A phenylalanine, offering its ring from a strand, is the landmark of this site on a DUF4907 domain-containing protein from Chitinophaga. All structures and binding effects here are model predictions, not experimental findings.

The target, possibly one domain of the protein: MTKRKLIWTVPLTLLLLPAAYRYHRHASPDADMVQLTVVPFETGGGWGYQVMVDHRSFICQDVIPGIAGNRPFRTKTDAQRVGQAVVEKLMAHQRPTITLTELMKMQVAGVQ

The starting minibinder, 83 residues long: MPYRLPRRGILFLDLRDPADRAFLAALVARARAAGRRLEVWPLGDSPHPDRVVVVYDDPDLAREVARFERDGRPSPRFPVRPR

Computed backbone of the complex, before any changes:
């Protein structure tokens, strides 16, 4: 849908970006900062975590990464800790993957 | 437990949003033309990831990212379901 937006500063012809309604971003009041939040949730008889970016779910991990069986975390604390490790990697501009070795070092239940 | 991260050097995009897809394509083209580093990280196990993190170190890209964020790019209105 072609919606007019007052950002026609692009010299390229025919930009059909549907920006007809610019509503407030879900940005924090500090536009120079992104807010990251770890939110554990119950799933499959156990726990998962979400990482929220300015109130939007960006990562949703409902199983323990890197192990067979597609099993959720056994405890809320384990899900929270792994989600925090993911956020800490993002804070460091590092790829937010969690290895089996890291899960074992965090003593996540059910990883052995 | 909220963490605060400066937007400089990192950008979070949802590729289900056509504005985010278009902006990513423009950033990639600009970085390639300038010979600058830009990394795109999918944030899921899906073979078709729709959420990505973009990491860059070019000040010119930082200005374009700041302008994109400031001009009110749309955000998803629906929660992302657990996978």
């Amino acid at each position: 849908m072609t919606k007019r937006k007052l950002i026609w500063t692009v010299p390229l012809t025919l930009l059909l970006l549907p920006a007809a309604y610019r509503y407030h971003r879900h940005a924090s009041p500090d536009a120079d900062m992104v807010q990251l939040t770890v939110v554990p949730f119950e799933t499959g008889g156990g726990w998962g975590y979400q990482v929220m970016v300015d109130h939007r779910s960006f990562i949703c991990q409902d199983v323990i990464p890197g192990i067979a069986g597609n099993r959720p975390f056994r405890t809320k604390t384990d899900a929270q800790r792994v989600g925090q490790a993911v956020v800490e990697k993002l804070m460091a501009h590092q790829r937010p993957t969690i290895t089996l070795t890291e899960l074992m070092k965090m003593q996540v239940a059910g990883v052995q | 437990m909220p963490y605060r991260l400066p937007r400089r050097g990192i950008l979070f995009l949802d590729l289900r949003d056509p504005a985010d897809r278009a902006f990513l394509a423009a950033l990639v083209a600009r970085a390639r033309a300038a010979g600058r580093r830009l990394e795109v990280w999918p944030l899921g196990d899906s073979p078709h990831p729709d959420r990505v993190v973009v990491v860059y170190d070019d000040p010119d890209l930082a200005r374009e990212v700041a302008r994109f964020e400031r001009d009110g790019r749309p955000s998803p209105r629906f929660p992302v379901r657990p996978r």

That landmark is the target's Phe58. Nearby, the binder's first strand pairs with the target's Val34 and Leu36. Every mutation below is in the binder, and each mutant is compared with its parent, the best design so far.

Problem: With valine in place of Ile10 and tyrosine in place of Trp41, does predicted binding go down?

Solution: Yes, sharply, and no reliable complex emerges. In the parent, Ile10 touches the target's His93, and Trp41 covers His93 through Pro96. Both side chains shrink, but their effects cannot be separated.

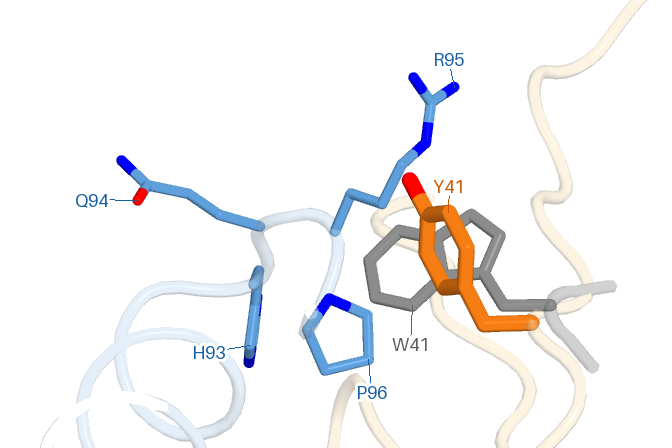
Tyrosine in place of Trp41 by target His93 to Pro96, with the old side chain gray, the new orange and the target blue. Dashes in these pictures mark polar contacts in a single prediction; the text follows the consensus of the predictions, so the two can differ.

Problem: Up, down or flat: how do valine in place of Phe12 and glutamine in place of Arg77 affect predicted binding?

Solution: Far down, with no dependable pose. Arg77 has no lasting contact, whereas Phe12 nestles among the target's Val34, Leu36, Val53, Phe58 and Leu90. Valine is probably too short to fill that hydrophobic patch.

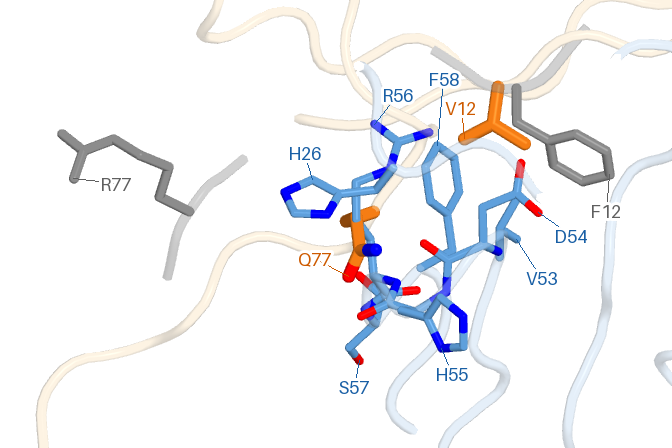
Valine in place of Phe12 and glutamine in place of Arg77, overlaid on the parent's pose near target Val53 to Phe58.

Problem: Is predicted binding diminished by glutamate in place of Leu5 and isoleucine in place of Leu13?

Solution: Yes, greatly, leaving the pose uncertain. Leu13 only grazes the target's Phe58, but Leu5 rests against its Leu36 and Met91, where burying a charge would likely be costly.

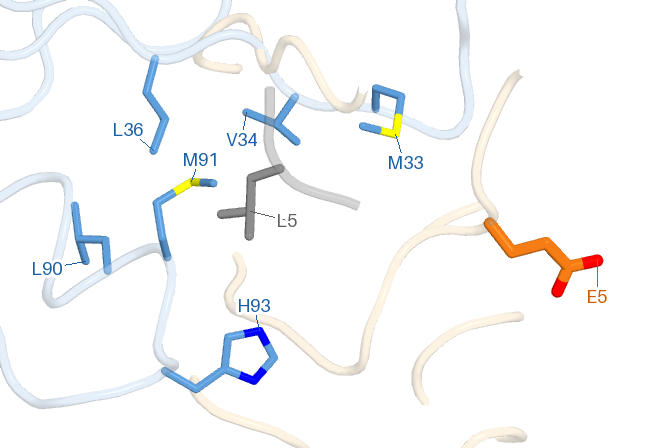
Glutamate in place of Leu5, overlaid on the parent's pose near target Leu36 and Met91.

Problem: Should I worry about phenylalanine in place of Pro2 and leucine in place of Pro82?

Solution: No, predicted binding stays about level, and the parent is kept. Phe2 retains proline's contact with the target's Gln35 and reaches Thr37, while position 82 stays off the interface. The pose shifts and adds hydrogen bonds, to no clear benefit.

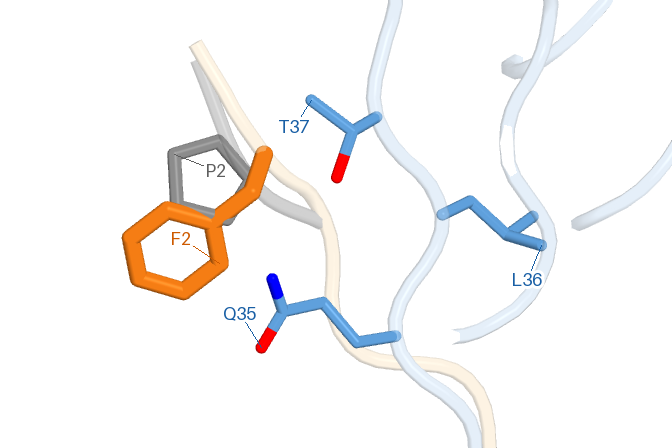
Phenylalanine in place of Pro2, beside target Gln35 and Thr37.

Problem: After putting tyrosine in place of Met1 and threonine in place of Ile10, does predicted binding fall?

Solution: Yes, steeply. Position 1 remains marginal, but Thr10 merely brushes the target's His93, which isoleucine leans on. The binder shifts, and Phe12 leaves the target's Leu36. The smaller, more polar threonine may give too little support.

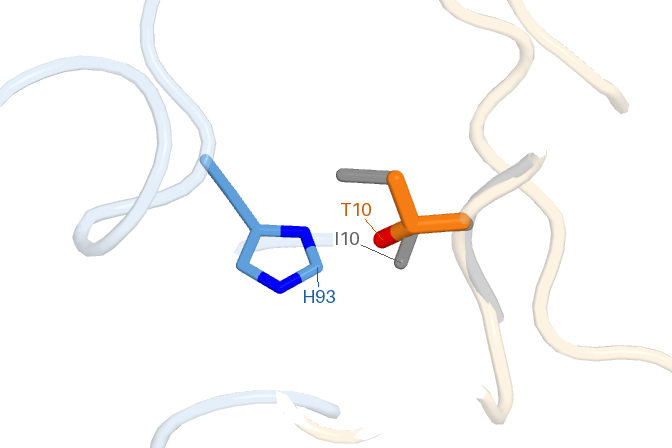
Threonine in place of Ile10 near target His93, with the parent overlaid on the new pose.

Problem: Up, down or flat for predicted binding: asparagine in place of Tyr3, with tyrosine in place of Trp41?

Solution: Far down, without a credible complex. Tyr3 lays its ring on the target's Leu36 and Val87, a nonpolar surface that asparagine would cover poorly. The smaller ring at 41, facing the target's Pro96, clouds the attribution.

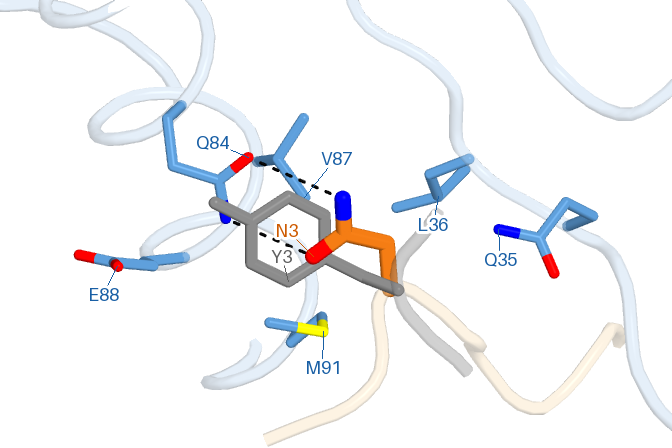
Asparagine in place of Tyr3, near target Leu36 and Val87.

Problem: Do aspartate in place of Tyr3 and tryptophan in place of Leu13 diminish predicted binding?

Solution: Yes, severely, and no pose is trustworthy. Aspartate brings a charge to the same greasy target surface, while tryptophan adds bulk where leucine only skims the target's Phe58. Either could be responsible.

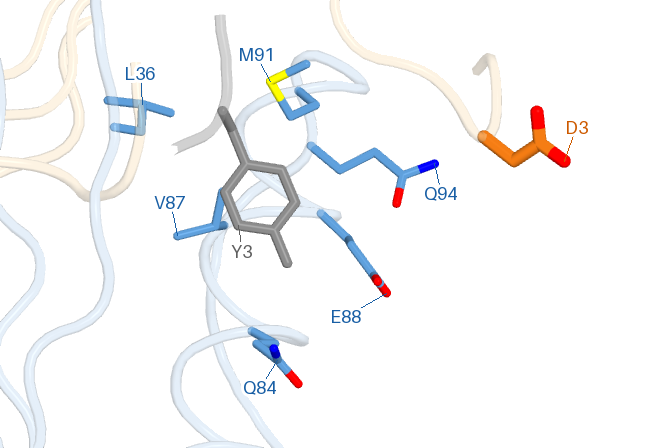
Aspartate in place of Tyr3, overlaid on the parent's pose near target Leu36 and Val87.

Problem: Is alanine in place of Gly9 a cause for concern?

Solution: Yes, predicted binding worsens drastically, with no settled pose. Gly9 hardly meets the target's His93, so contacts explain little. Its loop may need a backbone shape that only glycine adopts easily.

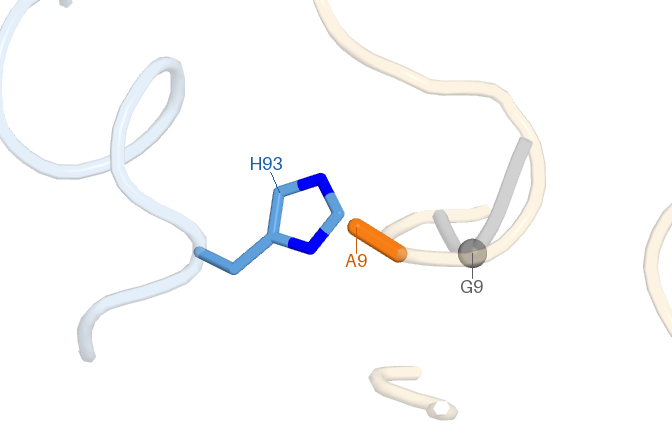
Alanine in place of Gly9, overlaid on the parent's pose near target His93.

Problem: With phenylalanine in place of Pro6, is binding expected to drop?

Solution: Yes, a long way, and the placement becomes unreliable. Pro6 sits against the target's Met33. Phenylalanine is also nonpolar, so its bulk, or the loss of proline's backbone restraint, may be the trouble.

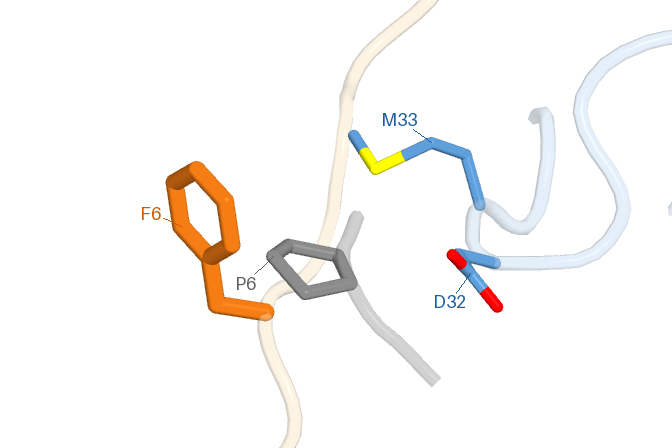
Phenylalanine in place of Pro6, overlaid on the parent's pose near target Asp32 and Met33.

Problem: Up, down or flat: what does phenylalanine in place of Ile10 do to predicted binding?

Solution: Down. The ring still meets the target's His93, but the binder shifts: Phe12 loses the target's Val34 and Leu36, and Leu43 loses its Pro96. Extra bulk here seems to unseat neighbouring contacts.

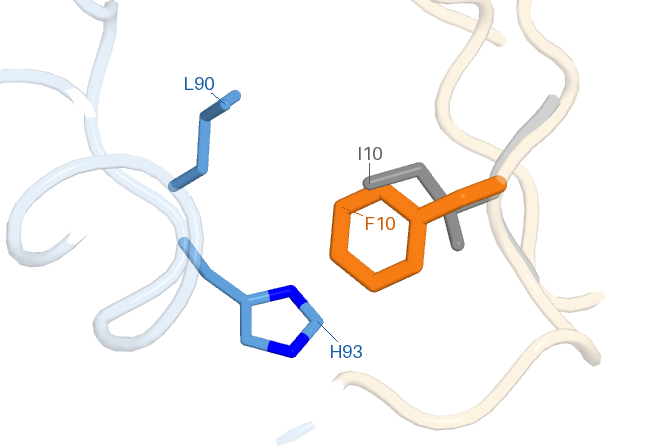
Phenylalanine in place of Ile10 near target Leu90 and His93, with the parent overlaid on the new pose.

Problem: Is predicted binding diminished by alanine in place of Pro79?

Solution: No, it is enhanced, and this mutant becomes the parent. Neither loop residue holds a steady contact, and Leu43 even loses the target's Pro96, so the contacts leave the gain unexplained.

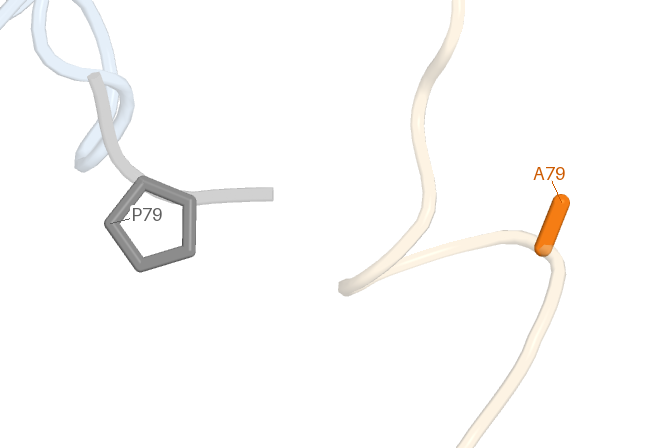
Alanine in place of Pro79, with the parent overlaid on the new pose and no target residue nearby.

Problem: Should I worry about serine in place of Pro2 and histidine in place of Val55?

Solution: Yes, predicted binding is much worse. Ser2 trades packing against the target's Gln35 for hydrogen bonds to Gln35 and Thr37. His55 adds a hydrogen bond to the target's His93, which valine only touches, while Ile10 loses that histidine. The contacts do not account for so large a drop.

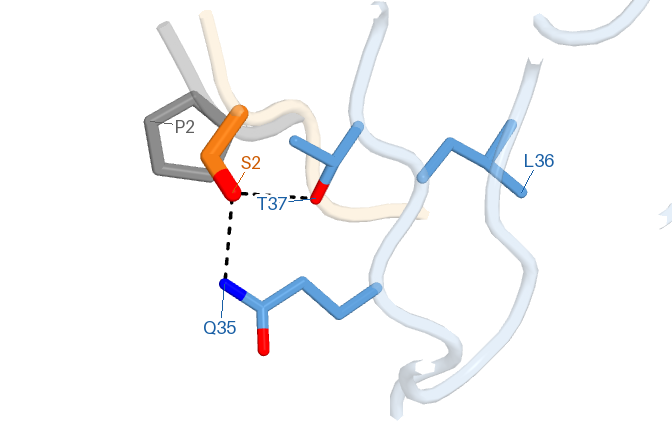
Serine in place of Pro2, beside target Gln35 and Thr37.

Problem: With glutamine in place of Met1 and tyrosine in place of Val55, does predicted binding go down?

Solution: No, it goes up, and both mutations are carried forward. Gln1 gives up a faint contact. Tyr55 keeps valine's hold on the target's His93, extends to Gln94 and hydrogen-bonds to its backbone. In the shifted pose, Ile10 and Trp41 leave that histidine, while the binder's Val53 gains the target's Pro96. Tyrosine's reach plausibly helps, though it is not tested alone.

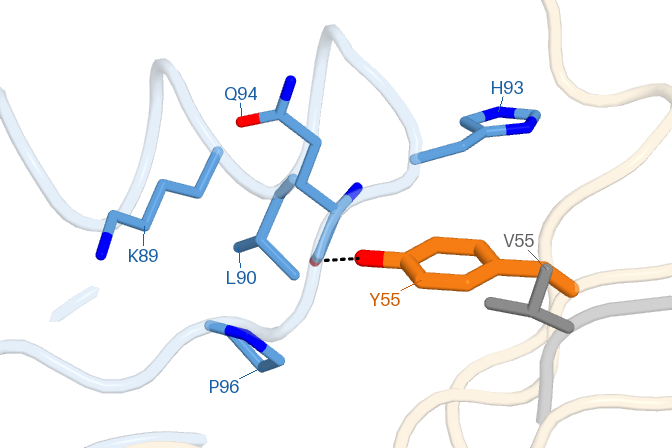
Tyrosine in place of Val55, beside target His93 and Gln94.

Problem: Up, down or flat for predicted binding: isoleucine in place of Leu5, with arginine in place of Leu43?

Solution: Far down. Ile5 preserves leucine's contacts, but Arg43 abandons the target's Phe58, Ile59 and Pro96. As the pose moves, Arg51 loses its hydrogen bond to the backbone of the target's Ser57. Swapping nonpolar packing for a charge at 43 is the likelier cause.

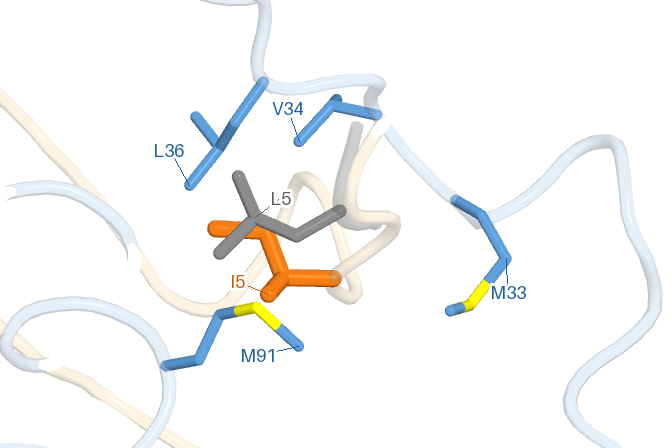
Isoleucine in place of Leu5 near target Val34, Leu36 and Met91, with the parent overlaid on the new pose.

Problem: Do asparagine in place of Leu5 and tyrosine in place of Arg51 diminish predicted binding?

Solution: Yes, greatly. Asn5 keeps the strand pairing and the target's Met91, but its polar side chain no longer presses on Val34 or Leu36. Tyr51 stays on the target's Phe58 yet lacks arginine's bond to Ser57. Both losses may count, despite a new salt bridge elsewhere.

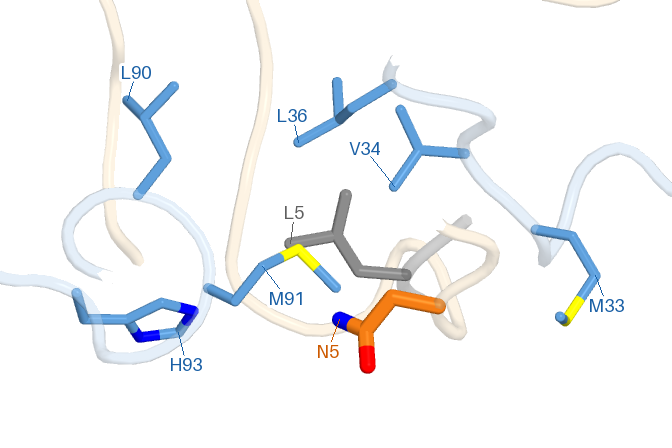
Asparagine in place of Leu5, near target Val34, Leu36 and Met91.

Problem: Should glycine in place of Phe12 and leucine in place of Tyr55 worry me?

Solution: Yes, predicted binding plunges, and no convincing complex forms. Glycine removes the ring lying between the target's Leu36, Phe58 and Leu90, and leucine has no hydroxyl to offer the target's Gln94. Either loss could matter.

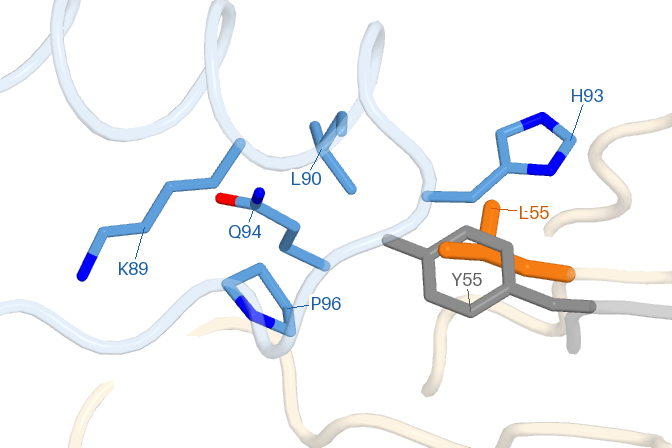
Leucine in place of Tyr55, overlaid on the parent's pose near target His93 and Gln94.

Problem: After putting phenylalanine in place of Tyr3 and proline in place of Val53, does predicted binding fall?

Solution: Yes, sharply. Phe3 retains tyrosine's contacts, while Pro53 keeps the target's Leu90 but exchanges Pro96 for Phe58. The binder shifts, loosening the packing of Leu5 and Phe12. Proline lacks a backbone NH and may distort its strand, though its effect is not isolated.

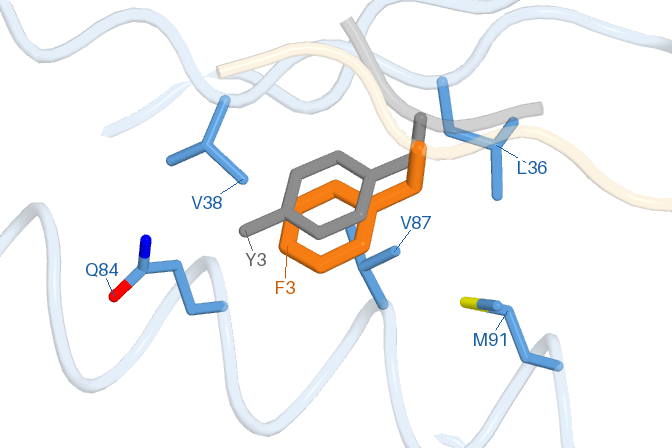
Phenylalanine in place of Tyr3 near target Leu36, Val87 and Met91, with the parent overlaid on the new pose.

Problem: Up, down or flat: how does lysine in place of Arg4 affect predicted binding?

Solution: Roughly flat, so arginine stays. Arg4 lies against the target's Met33, whereas lysine forms a salt bridge with its Asp30. Either long, positive side chain seems acceptable.

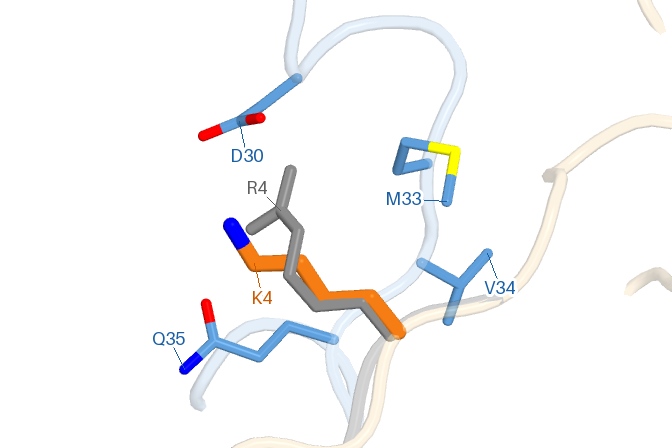
Lysine in place of Arg4, near target Asp30 and Met33.

Problem: Is predicted binding diminished by tyrosine in place of Trp41 and proline in place of Gly44?

Solution: No, it is enhanced, and both mutations are kept. Tyr41 holds the target's Arg95 and Pro96 as tryptophan does, so this background tolerates the smaller ring. Where glycine only grazes the target's Pro96, Pro44 fits against Ile59, Val86 and Pro96, and the binder's Ser46 gains a backbone hydrogen bond with the target's Cys60. Proline probably fills a gap and steadies the loop, although the pair is tested together.

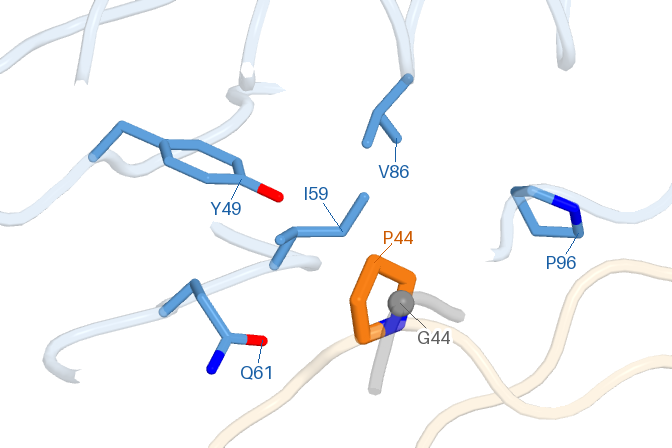
Proline in place of Gly44, near target Ile59, Val86 and Pro96.

This last mutant is the overall best, carrying Gln1, Tyr41, Pro44, Tyr55 and Ala79. It has a confidently modelled interface and is predicted to bind far better than the start.

Final sequence: QPYRLPRRGILFLDLRDPADRAFLAALVARARAAGRRLEVYPLPDSPHPDRVVVYYDDPDLAREVARFERDGRPSPRFAVRPR

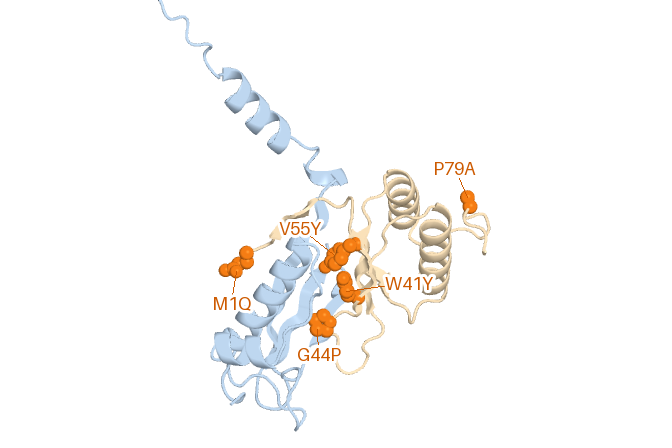
The final complex, with the target pale blue, the binder pale orange and the changed side chains as orange spheres.

The predictions favor a binder that pairs a strand with the target's Val34 and Leu36 and covers the nonpolar surface alongside. That means an aromatic ring at binder position 3, leucine at 5, and phenylalanine at 12 reaching the target's Phe58 and Leu90. Around the target's Pro96, they favor an aromatic at 41, leucine at 43, proline at 44 and valine at 53, with tyrosine at 55 reaching the target's His93 and Gln94. At the edges, positive side chains at binder positions 4 and 7 meet the target's Asp30 and Asp54, and Arg51 bonds to the backbone of its Ser57.

They argue for keeping the binder's Pro6, Gly9 and Ile10. Although the evidence comes from paired mutations, they also argue against small polar or charged residues at 3 and 5, shrinking 12, a charge at 43 and proline at 53. Extra hydrogen bonds alone do not ensure better predicted binding.